How does a small protein hold on to a surface that is part strand, part helix and part loop? The site we are considering, on a tRNA-specific adenosine deaminase from a Clostridiales bacterium, mixes exposed backbone, greasy side chains and charges of both signs. A binder has to displace water from all of these and offer something in return.

Here is the target: MNDRVDATCLERHEYWMREALAQAALAGDDVPVGAVVVKDGHVIARAHNERERTGSPLAHAEILAIERAAQALATRRLSGCTLYVTLEPCPMCAGALILSGIDLCVFGAYDAQYGCCGSVYALPMDAAFTHRVNCVGGILEGECTQMLSDFFAQRRQA

And here is the starting binder, a miniprotein of 66 residues: QRIRISNAFDTREEGLEFVEELREEGYTEDADEAEAQVDRSQREIDRDPRSPRFIQVTLELPPLAQ

This is the structural model for those sequences.
């Protein structure tokens, strides 16, 4: 209810997406995806992609952020929480959103190849599940996309 | 370049409140589309007991000024 569409709501989404972008900037040699979990106007958890750093194929920013939020709140249900992430969640992370009980996912860049919050599939809104996760995409899209583009361009030229 | 919003509502009344918020913010064409989606969802719920029991609205809005 608090993150509905209006001019004030979208500005708050941009504010938190900048926090997620700050996390993405910390990813080092990992693809720069960042995430924050917000509840009641406070950041509960922060994470960035750690696949290369840890060697784990599952160490996406969203997964780490959700796990850290659950630890911080001492609960497995993230009711009242919003996930902000700089790139549209993949199938794994979209499933994690559903299973965690998060209310809202806000993402920056769309992912035409793996995005499952509206691009390839819209898993969080699929009627087959008992929990649905509202989604807002395209928040600071240009900045989120540019960070990814710069990362891949630098790797190709190096 | 457009902001994509996918909202689920438990009732038609909640969906129409969202439509009204869009109108108040000046998103008149998007509000008309949202209202049509609310009505379609409600008709699907009314016609088939096995259908999803929520109102779904998916919109693309212009981005905020940068």
């Amino acid at each position: 209810m608090n993150d509905r569409v209006d001019a004030t709501c979208l500005e708050r989404h941009e504010y938190w997406m900048r926090e997620a972008l700050a996390q993405a900037a910390l990813a080092g040699d990992d693809v720069p995806v960042g995430a924050v979990v917000v509840k009641d106007g406070h950041v509960i958890a922060r994470a960035h992609n750690e696949r290369e750093r840890t060697g784990s194929p599952l160490a996406h920013a969203e997964i780490l952020a959700i796990e850290r939020a659950a630890q911080a709140l001492a609960t497995r249900r993230l009711s009242g929480c919003t996930l902000y992430v700089t790139l549209e969640p993949c199938p794994m992370c979209a499933g994690a959103l559903i299973l965690s009980g998060i209310d809202l996912c806000v993402f920056g860049a769309y992912d035409a190849q793996y995005g499952c919050c509206g691009s390839v599939y819209a898993l969080p809104m699929d009627a087959a599940f008992t929990h649905r996760v509202n989604c807002v995409g395209g928040i600071l899209e240009g900045e989120c996309t540019q960070m990814l583009s710069d990362f891949f361009a630098q790797r190709r030229q190096a | 370049q457009r902001i994509r919003i996918s909202n689920a509502f438990d009732t038609r009344e909640e969906g129409l409140e969202f439509v009204e918020e869009l109108r108040e913010e000046g998103y008149t064409e998007d509000a008309d589309e949202a209202e049509a989606q609310v009505d379609r969802s409600q008709r699907e719920i009314d016609r088939d007991p096995r259908s999803p029991r929520f109102i779904q609205v998916t919109l693309e809005l212009p981005p905020l000024a940068q």

Every structure and binding outcome here comes from prediction, and none from measurement. We compare each mutant with the parent, meaning the best design up to that point. Mutations are always in the binder. Both chains happen to have an Arg4, so keep an eye on which is which.

## Mutant 1: three scattered positions

We begin with Glu17Asp, Gln56Ile and Leu64Met together. Glu17, in the binder's helix, has no lasting target contact. Gln56, on the second strand, grazes target Met125, and Leu64, in the tail, rests against target Leu10.

The combination is predicted to be neutral for binding, so the parent stays. Met64 reaches target Ala7 as well as Leu10, while the other two positions behave as before. Opposing effects could be hidden in that total.

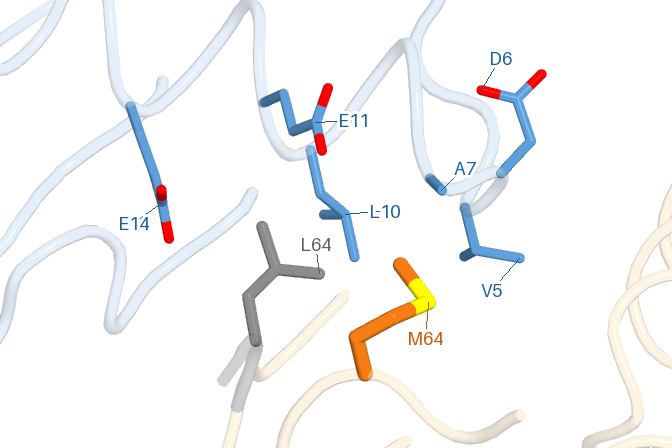
Leu64Met near target Ala7 and Leu10, with the old side chain gray, the new one orange and target residues blue. In every panel, a dashed line is a polar contact in that particular model; the discussion ignores those that don't recur across predictions.

## Mutant 2: positions 4 and 21

Next come Arg4Gly and Glu21Trp. Binder Arg4, on the first strand, lies against target Tyr110 and Gly118 and hydrogen-bonds with both, and its backbone pairs with that of Gly137. Glu21, in the helix, forms a salt bridge with the target's Arg4.

Predicted affinity worsens, and we keep the parent. The mutant cannot be placed reliably on the target. Glycine probably gives up packing and loosens the strand, but the salt bridge is removed too, so we cannot apportion the loss.

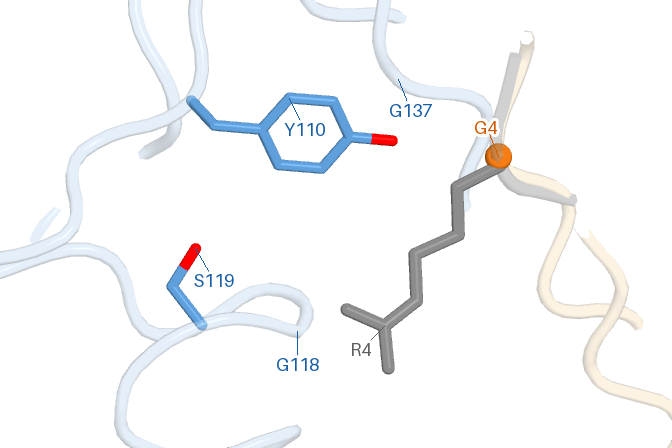
Arg4Gly beside target Tyr110, Gly118, Ser119 and Gly137.

## Mutant 3: position 8

Ala8Gly removes a methyl group from the first strand, where alanine leans on target Arg132 and hydrogen-bonds through its backbone to Asn134.

This mutant is a stronger predicted binder and becomes the parent. The Gly8 backbone bonds to both Arg132 and Asn134, and binder Phe54 gains contact with target Met125. Losing the methyl plausibly lets the main chain settle closer.

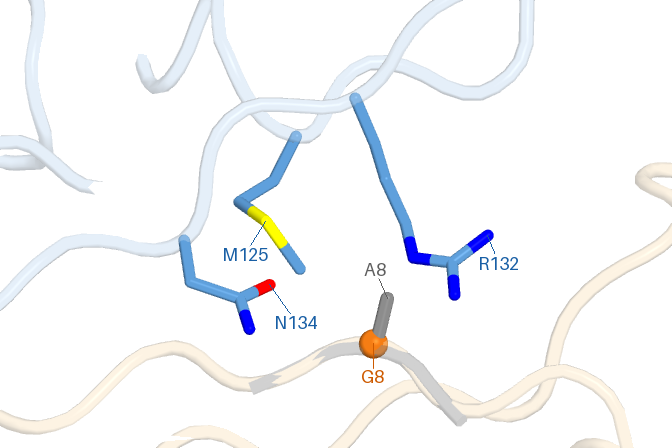
Ala8Gly near target Met125, Arg132 and Asn134.

## Mutant 4: position 6

On the same strand we try Ser6Leu. The serine touches target Met125 and pairs backbone to backbone with Cys135.

In the model, Ser6Leu helps binding, and we carry it forward. Leucine keeps the pairing and nestles among target Cys117, Met125 and Cys135, sulfur-bearing residues that should suit a hydrocarbon better than a hydroxyl. Binder Arg4 also gains a salt bridge to target Glu88 and a hydrogen bond to the Cys117 backbone, while binder Ile3 shifts from Ile139 to Gly138.

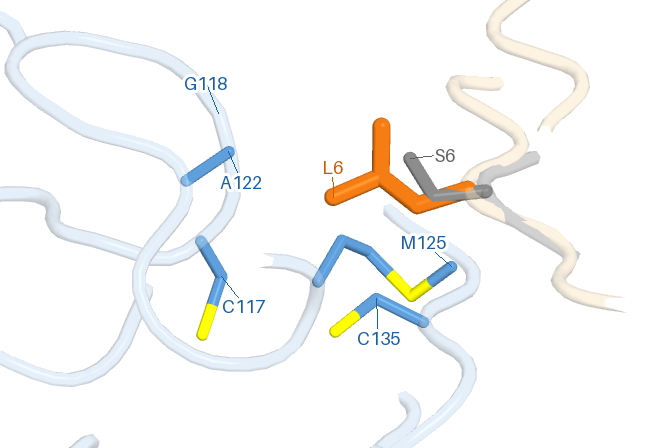
Ser6Leu among target Cys117, Met125 and Cys135.

## Mutant 5: position 54

Phe54Tyr adds a hydroxyl to a binder loop residue whose ring sits against target Met125, Ala127 and Arg132.

With tyrosine here, predicted binding appears diminished, so phenylalanine stays. The ring keeps its neighbours and even adds a hydrogen bond to the Met125 backbone, but binder Arg4 loses its links to Glu88 and Cys117. Perhaps accommodating the hydroxyl nudges the whole binder. A new hydrogen bond need not be a net gain.

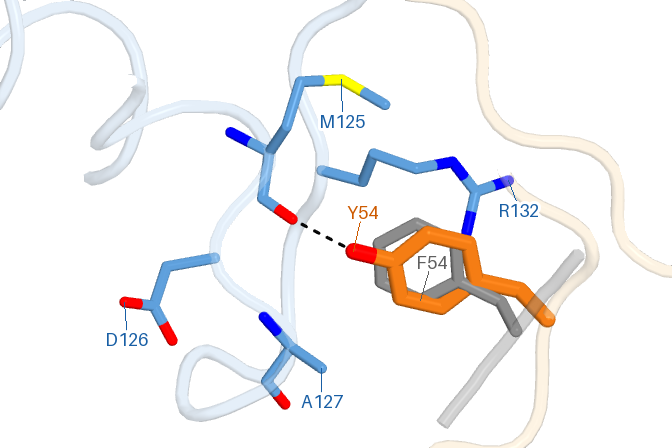
Phe54Tyr beside target Met125, Ala127 and Arg132.

## Mutant 6: position 53

One residue back along that loop is Arg53Asn. The arginine only brushes target Ala127.

Computed binding is much weaker, and the mutation is dropped. Asn53 finds no stable partner, and binder Arg4 and Leu6 both lose contact with target Cys117. So faint an original contact does not explain so large an effect, although arginine might help shape its loop.

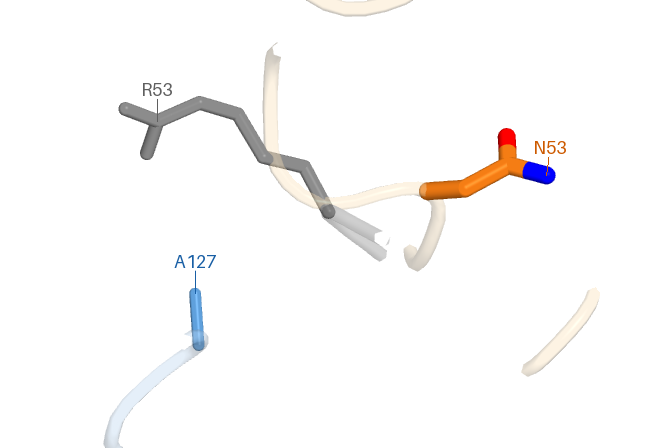
Arg53Asn near target Ala127.

## Mutant 7: positions 2 and 18

Now we pair Arg2Lys with Phe18Asp. Arg2, on the first strand, makes a backbone hydrogen bond with target Tyr110. Phe18, in the helix, covers target Val5.

The pair is predicted to be strongly unfavorable, and neither is kept. Lys2 preserves the hydrogen bond, whereas Asp18 leaves Val5 and merely skims the target's Arg4. Binder Arg4 loses Glu88 as well. Swapping a hydrophobic ring for a charge is the likelier culprit, though this mutant cannot separate the two mutations.

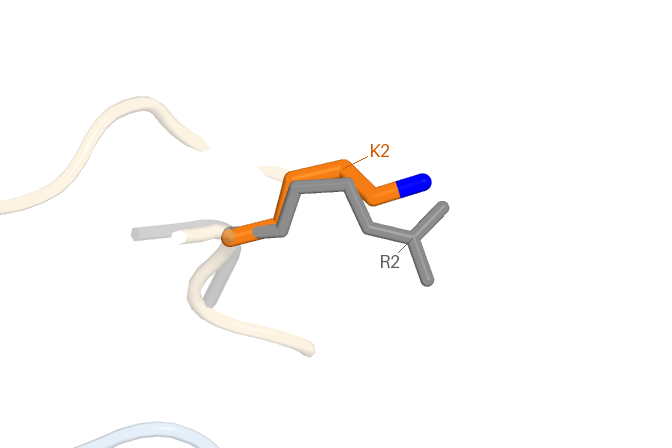
Arg2Lys, with no target residue close enough to be drawn.

## Mutant 8: position 18

Phe18Ala, on its own, trims the ring that covers target Val5 down to a methyl group.

Modelled affinity worsens sharply, and the parent stands. Ala18 touches the target's Arg4 instead of Val5, and binder Arg4 again loses Glu88 and Cys117. No charge has been introduced, so the ring itself seems to matter, whether by meeting the target or by bracing the binder's helix.

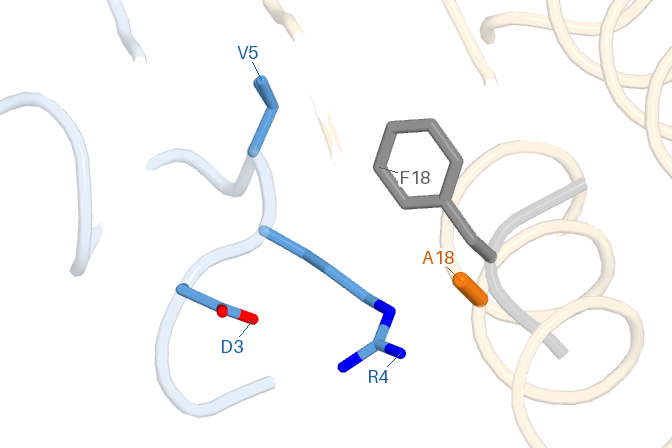
Phe18Ala near target Asp3, Arg4 and Val5.

## Mutant 9: position 61

Leu61Ile moves the branch point of a second-strand side chain that also touches target Val5.

The mutant is predicted to bind about as well as the parent, which we retain. Ile61 still meets Val5, suggesting that either aliphatic shape will serve here.

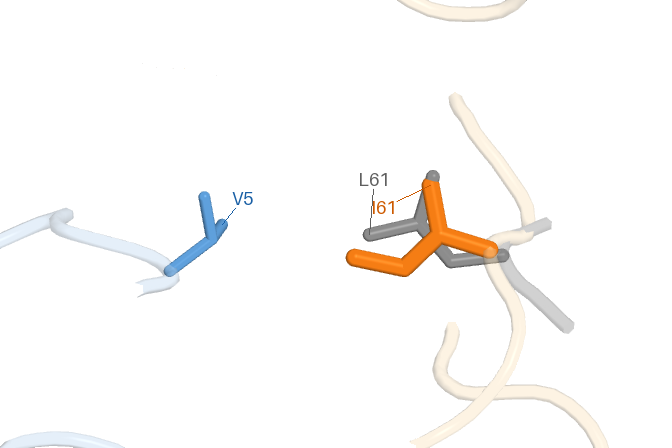
Leu61Ile next to target Val5.

## Mutant 10: positions 3 and 18

Here we combine Ile3Thr and Phe18Leu. Ile3, on the first strand, lies over target Gly138, and Phe18 over Val5.

Together they greatly hinder predicted binding, so both are discarded. Leu18 still reaches Val5, but Thr3 only skims target Tyr110, Val136, Gly137 and Ile139, and binder Arg4 and Leu6 lose Cys117. Each mutation removes nonpolar bulk, and either could be responsible.

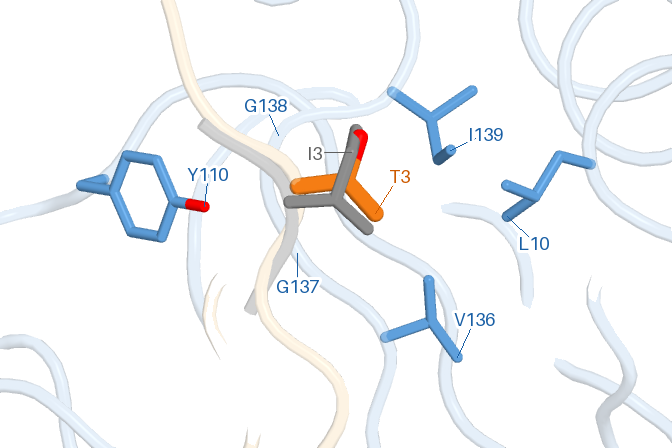
Ile3Thr near target Tyr110 and the stretch from Val136 to Ile139.

## Mutant 11: position 3

Ile3Ser tests the residue over target Gly138 by itself, with a small polar replacement.

Binding appears severely diminished in the prediction, and isoleucine stays. No dependable bound arrangement emerges, so we have no new contacts to inspect. A branched hydrophobic residue may be needed to keep this strand ordered and seated.

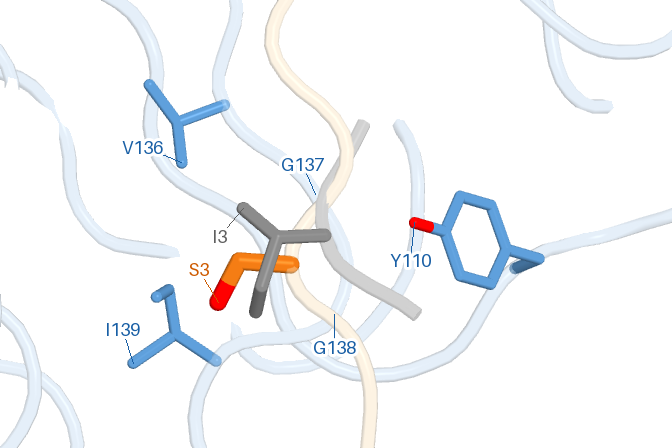
Ile3Ser near target Tyr110, Gly138 and Ile139.

## Mutant 12: positions 3 and 25

Ile3Glu puts a charge at that same spot over Gly138. It comes with Glu25Gln, which neutralizes a helix residue touching target Asp6.

Expected binding is far weaker, and the parent is unchanged. Again the model cannot settle on a placement. Given the serine result, losing Ile3 could be enough to account for this, and we learn little about Gln25.

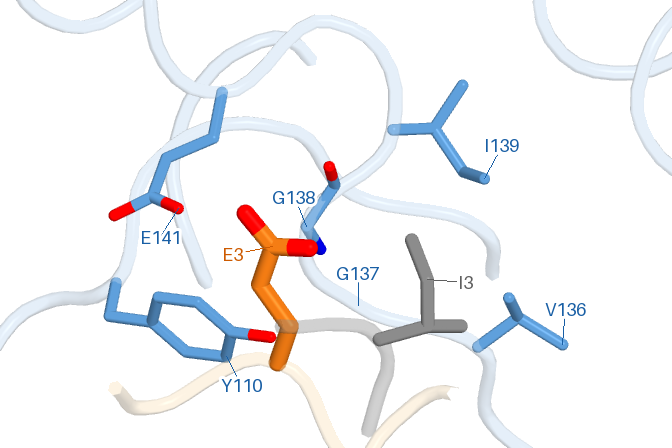
Ile3Glu, laid onto the parent's pose, near target Gly138, Ile139 and Glu141.

## Mutant 13: position 56

We return to Gln56Ile, this time alone. In the current parent, the glutamine rests against target Met125.

The mutation is computed to be highly unfavorable and is not kept. Ile56 has no persistent target contact, and binder Arg4 and Leu6 lose Cys117. The shorter, branched side chain may simply not reach. Recall that it was tolerated in mutant 1, with different companions and before Gly8 and Leu6 arrived, so context seems to matter.

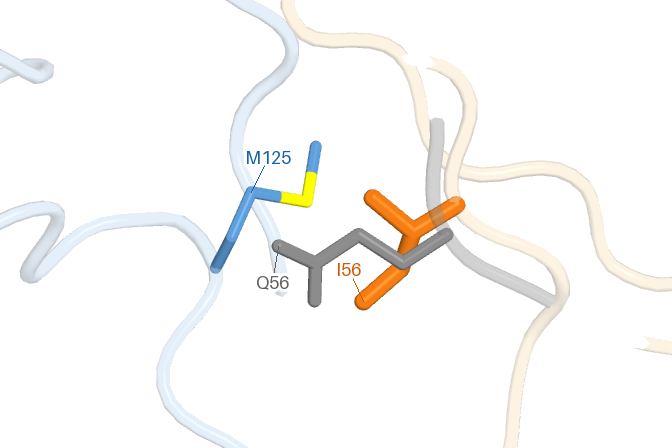
Gln56Ile near target Met125.

## Mutant 14: positions 54 and 63

Now take Phe54Trp with Pro63Val. Phe54 contacts target Met125, Ala127 and Arg132, while Pro63, in the tail, has no regular partner on the target.

Predicted affinity improves, giving us a new parent with both mutations. Trp54 keeps those neighbours and extends to target His131, and Val63 remains out of contact. A broader ring, without tyrosine's hydroxyl, plausibly covers this loop better, although we cannot exclude a contribution from valine.

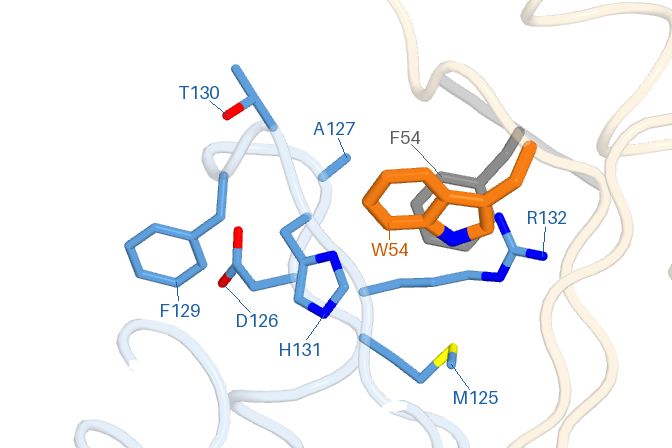
Phe54Trp against target Met125, Ala127, His131 and Arg132.

## Mutant 15: positions 21, 25 and 62

This mutant carries Glu21Arg, Glu25Leu and Pro62Glu. Glu21 bridges to the target's Arg4 and bonds to the backbone of Val5 and Asp6, but also sits near Asp6's negative charge. Glu25 touches Val5 and Asp6. Pro62, on the second strand, has no sustained target contact.

The result is a stronger binder by prediction, and all three go forward. Arg21 forms a salt bridge with target Asp3, Leu25 lies against Val5 and Asp6, and Glu62 stays clear. Elsewhere, binder Gln56 bonds to the Met125 backbone and Val63 meets Leu10, while Phe18 loses Val5 and Arg2 loses Tyr110. Removing two acids from an acidic neighbourhood may help, but no single mutation can claim the gain.

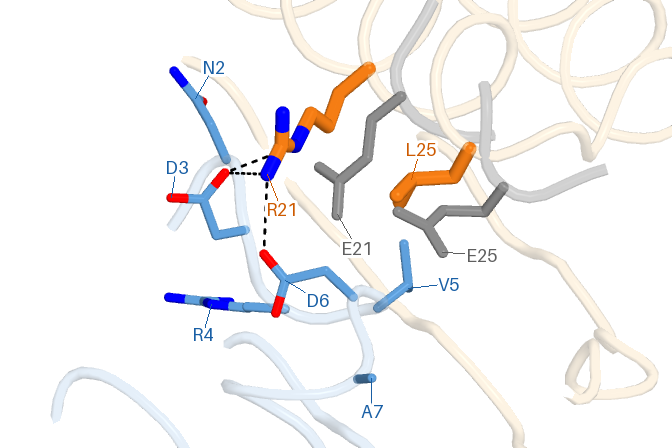
Glu21Arg and Glu25Leu facing target Asp3, Arg4, Val5 and Asp6.

## Mutant 16: positions 4 and 54

Consider Arg4Tyr with Trp54Arg. Binder Arg4 now engages target Glu88, Tyr110, Cys117, Gly118, Ser119 and Gly137. Trp54 spreads across Met125, Asp126, Ala127, His131 and Arg132.

These mutations hinder modelled binding badly, and we keep neither. Tyr4 retains Tyr110 and Gly137 but loses the salt bridge and the rest of the network. Arg54 touches only Ala127 and Arg132, bringing positive charge close to positive charge. Both probably cost something, in unknown shares.

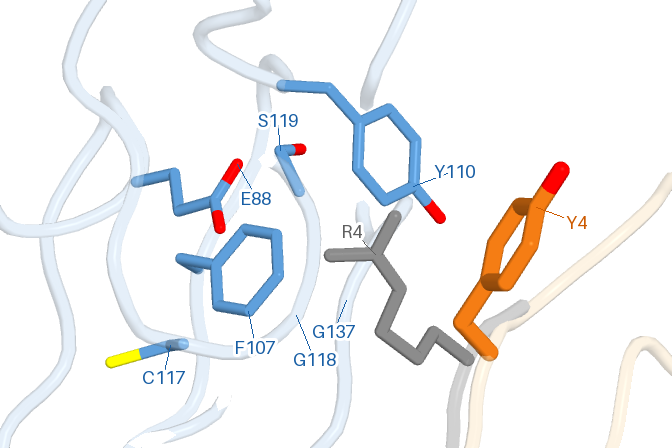
Arg4Tyr among target Glu88, Tyr110, Cys117, Ser119 and Gly137.

## Mutant 17: positions 5, 25 and 50

Ile5Trp, Leu25Arg and Arg50Leu arrive together. Ile5, on the first strand, touches target Val5 and Val136. Leu25 meets Val5 and Asp6, and Arg50, in a loop, has no lasting target contact.

Predicted binding appears reduced, so the parent remains. Trp5 trades Val136 for Asp3, Arg25 exchanges its packing for a hydrogen bond to the Val5 backbone, and Leu50 stays away from the target. Poorer hydrophobic fit around the valines is a reasonable guess, though no mutation is isolated.

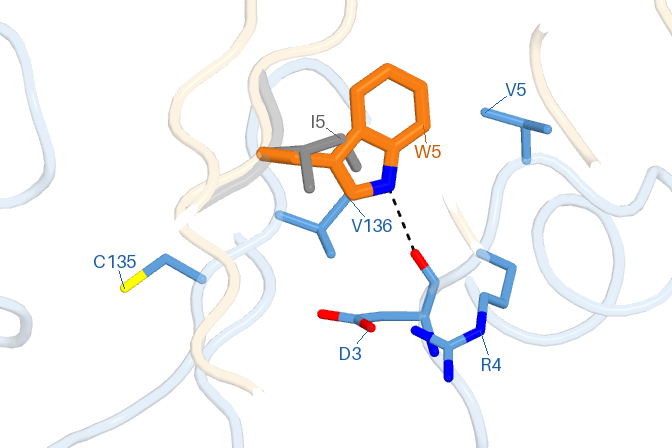
Ile5Trp near target Asp3, Val5 and Val136.

## Mutant 18: position 21

Arg21Ala removes the helix side chain that forms a salt bridge with target Asp3.

Computed binding is about the same, and we stay with the parent. Ala21 just grazes the target's Arg4, and binder Gln56 loses its bond to Met125. The salt bridge therefore seems dispensable, and the gain in mutant 15 more likely came from removing Glu21 or from the accompanying mutations.

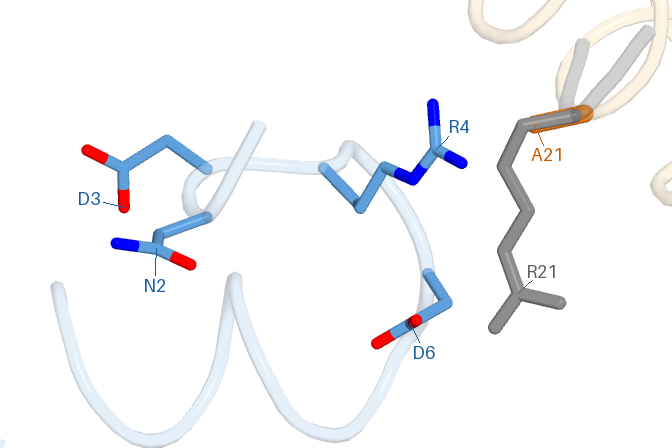
Arg21Ala near target Asp3, Arg4 and Asp6.

## What the target asks for

The best design overall is mutant 15, predicted to bind far better than the start, with a confidently modelled interface. It carries Ser6Leu, Ala8Gly, Glu21Arg, Glu25Leu, Phe54Trp, Pro62Glu and Pro63Val.

Its sequence is: QRIRILNGFDTREEGLEFVERLRELGYTEDADEAEAQVDRSQREIDRDPRSPRWIQVTLELEVLAQ

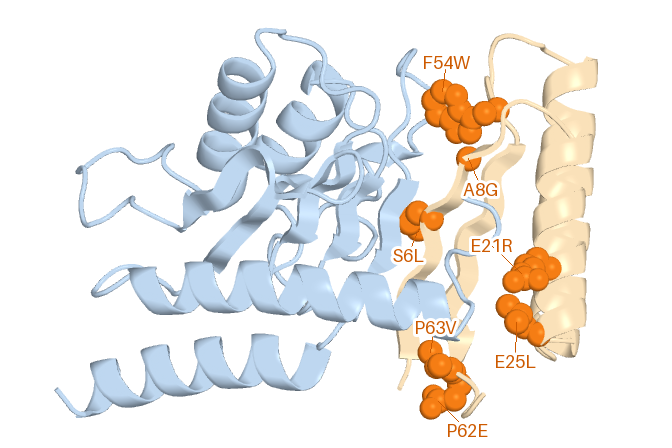
The final complex, with the target pale blue, the binder pale orange and side chains that differ from the start as orange spheres.

The predictions favor a binder strand that pairs with the target's backbone at Cys135 and Gly137. Along it, they favor arginine at binder position 4, reaching target Glu88, and a compact hydrophobe at 5, against Val5 and Val136. They prefer leucine at 6, among the sulfur-bearing residues, and glycine at 8 for a close approach to Arg132 and Asn134.

To either side, they favor a large aromatic at binder position 54, over the target loop from Met125 to Arg132, and aliphatic residues at 25 and 61, around target Val5. Position 21 accepts either arginine or alanine.

They argue against polar residues at binder position 3, small ones at 18, and tyrosine or, less certainly, arginine at 54. Arg53 and Gln56 also look worth preserving. Ile3 and Phe18 are not among the final design's target contacts, yet replacing them in an earlier parent carried a large predicted cost, so a residue may matter for holding the interface in shape as well as for what it touches.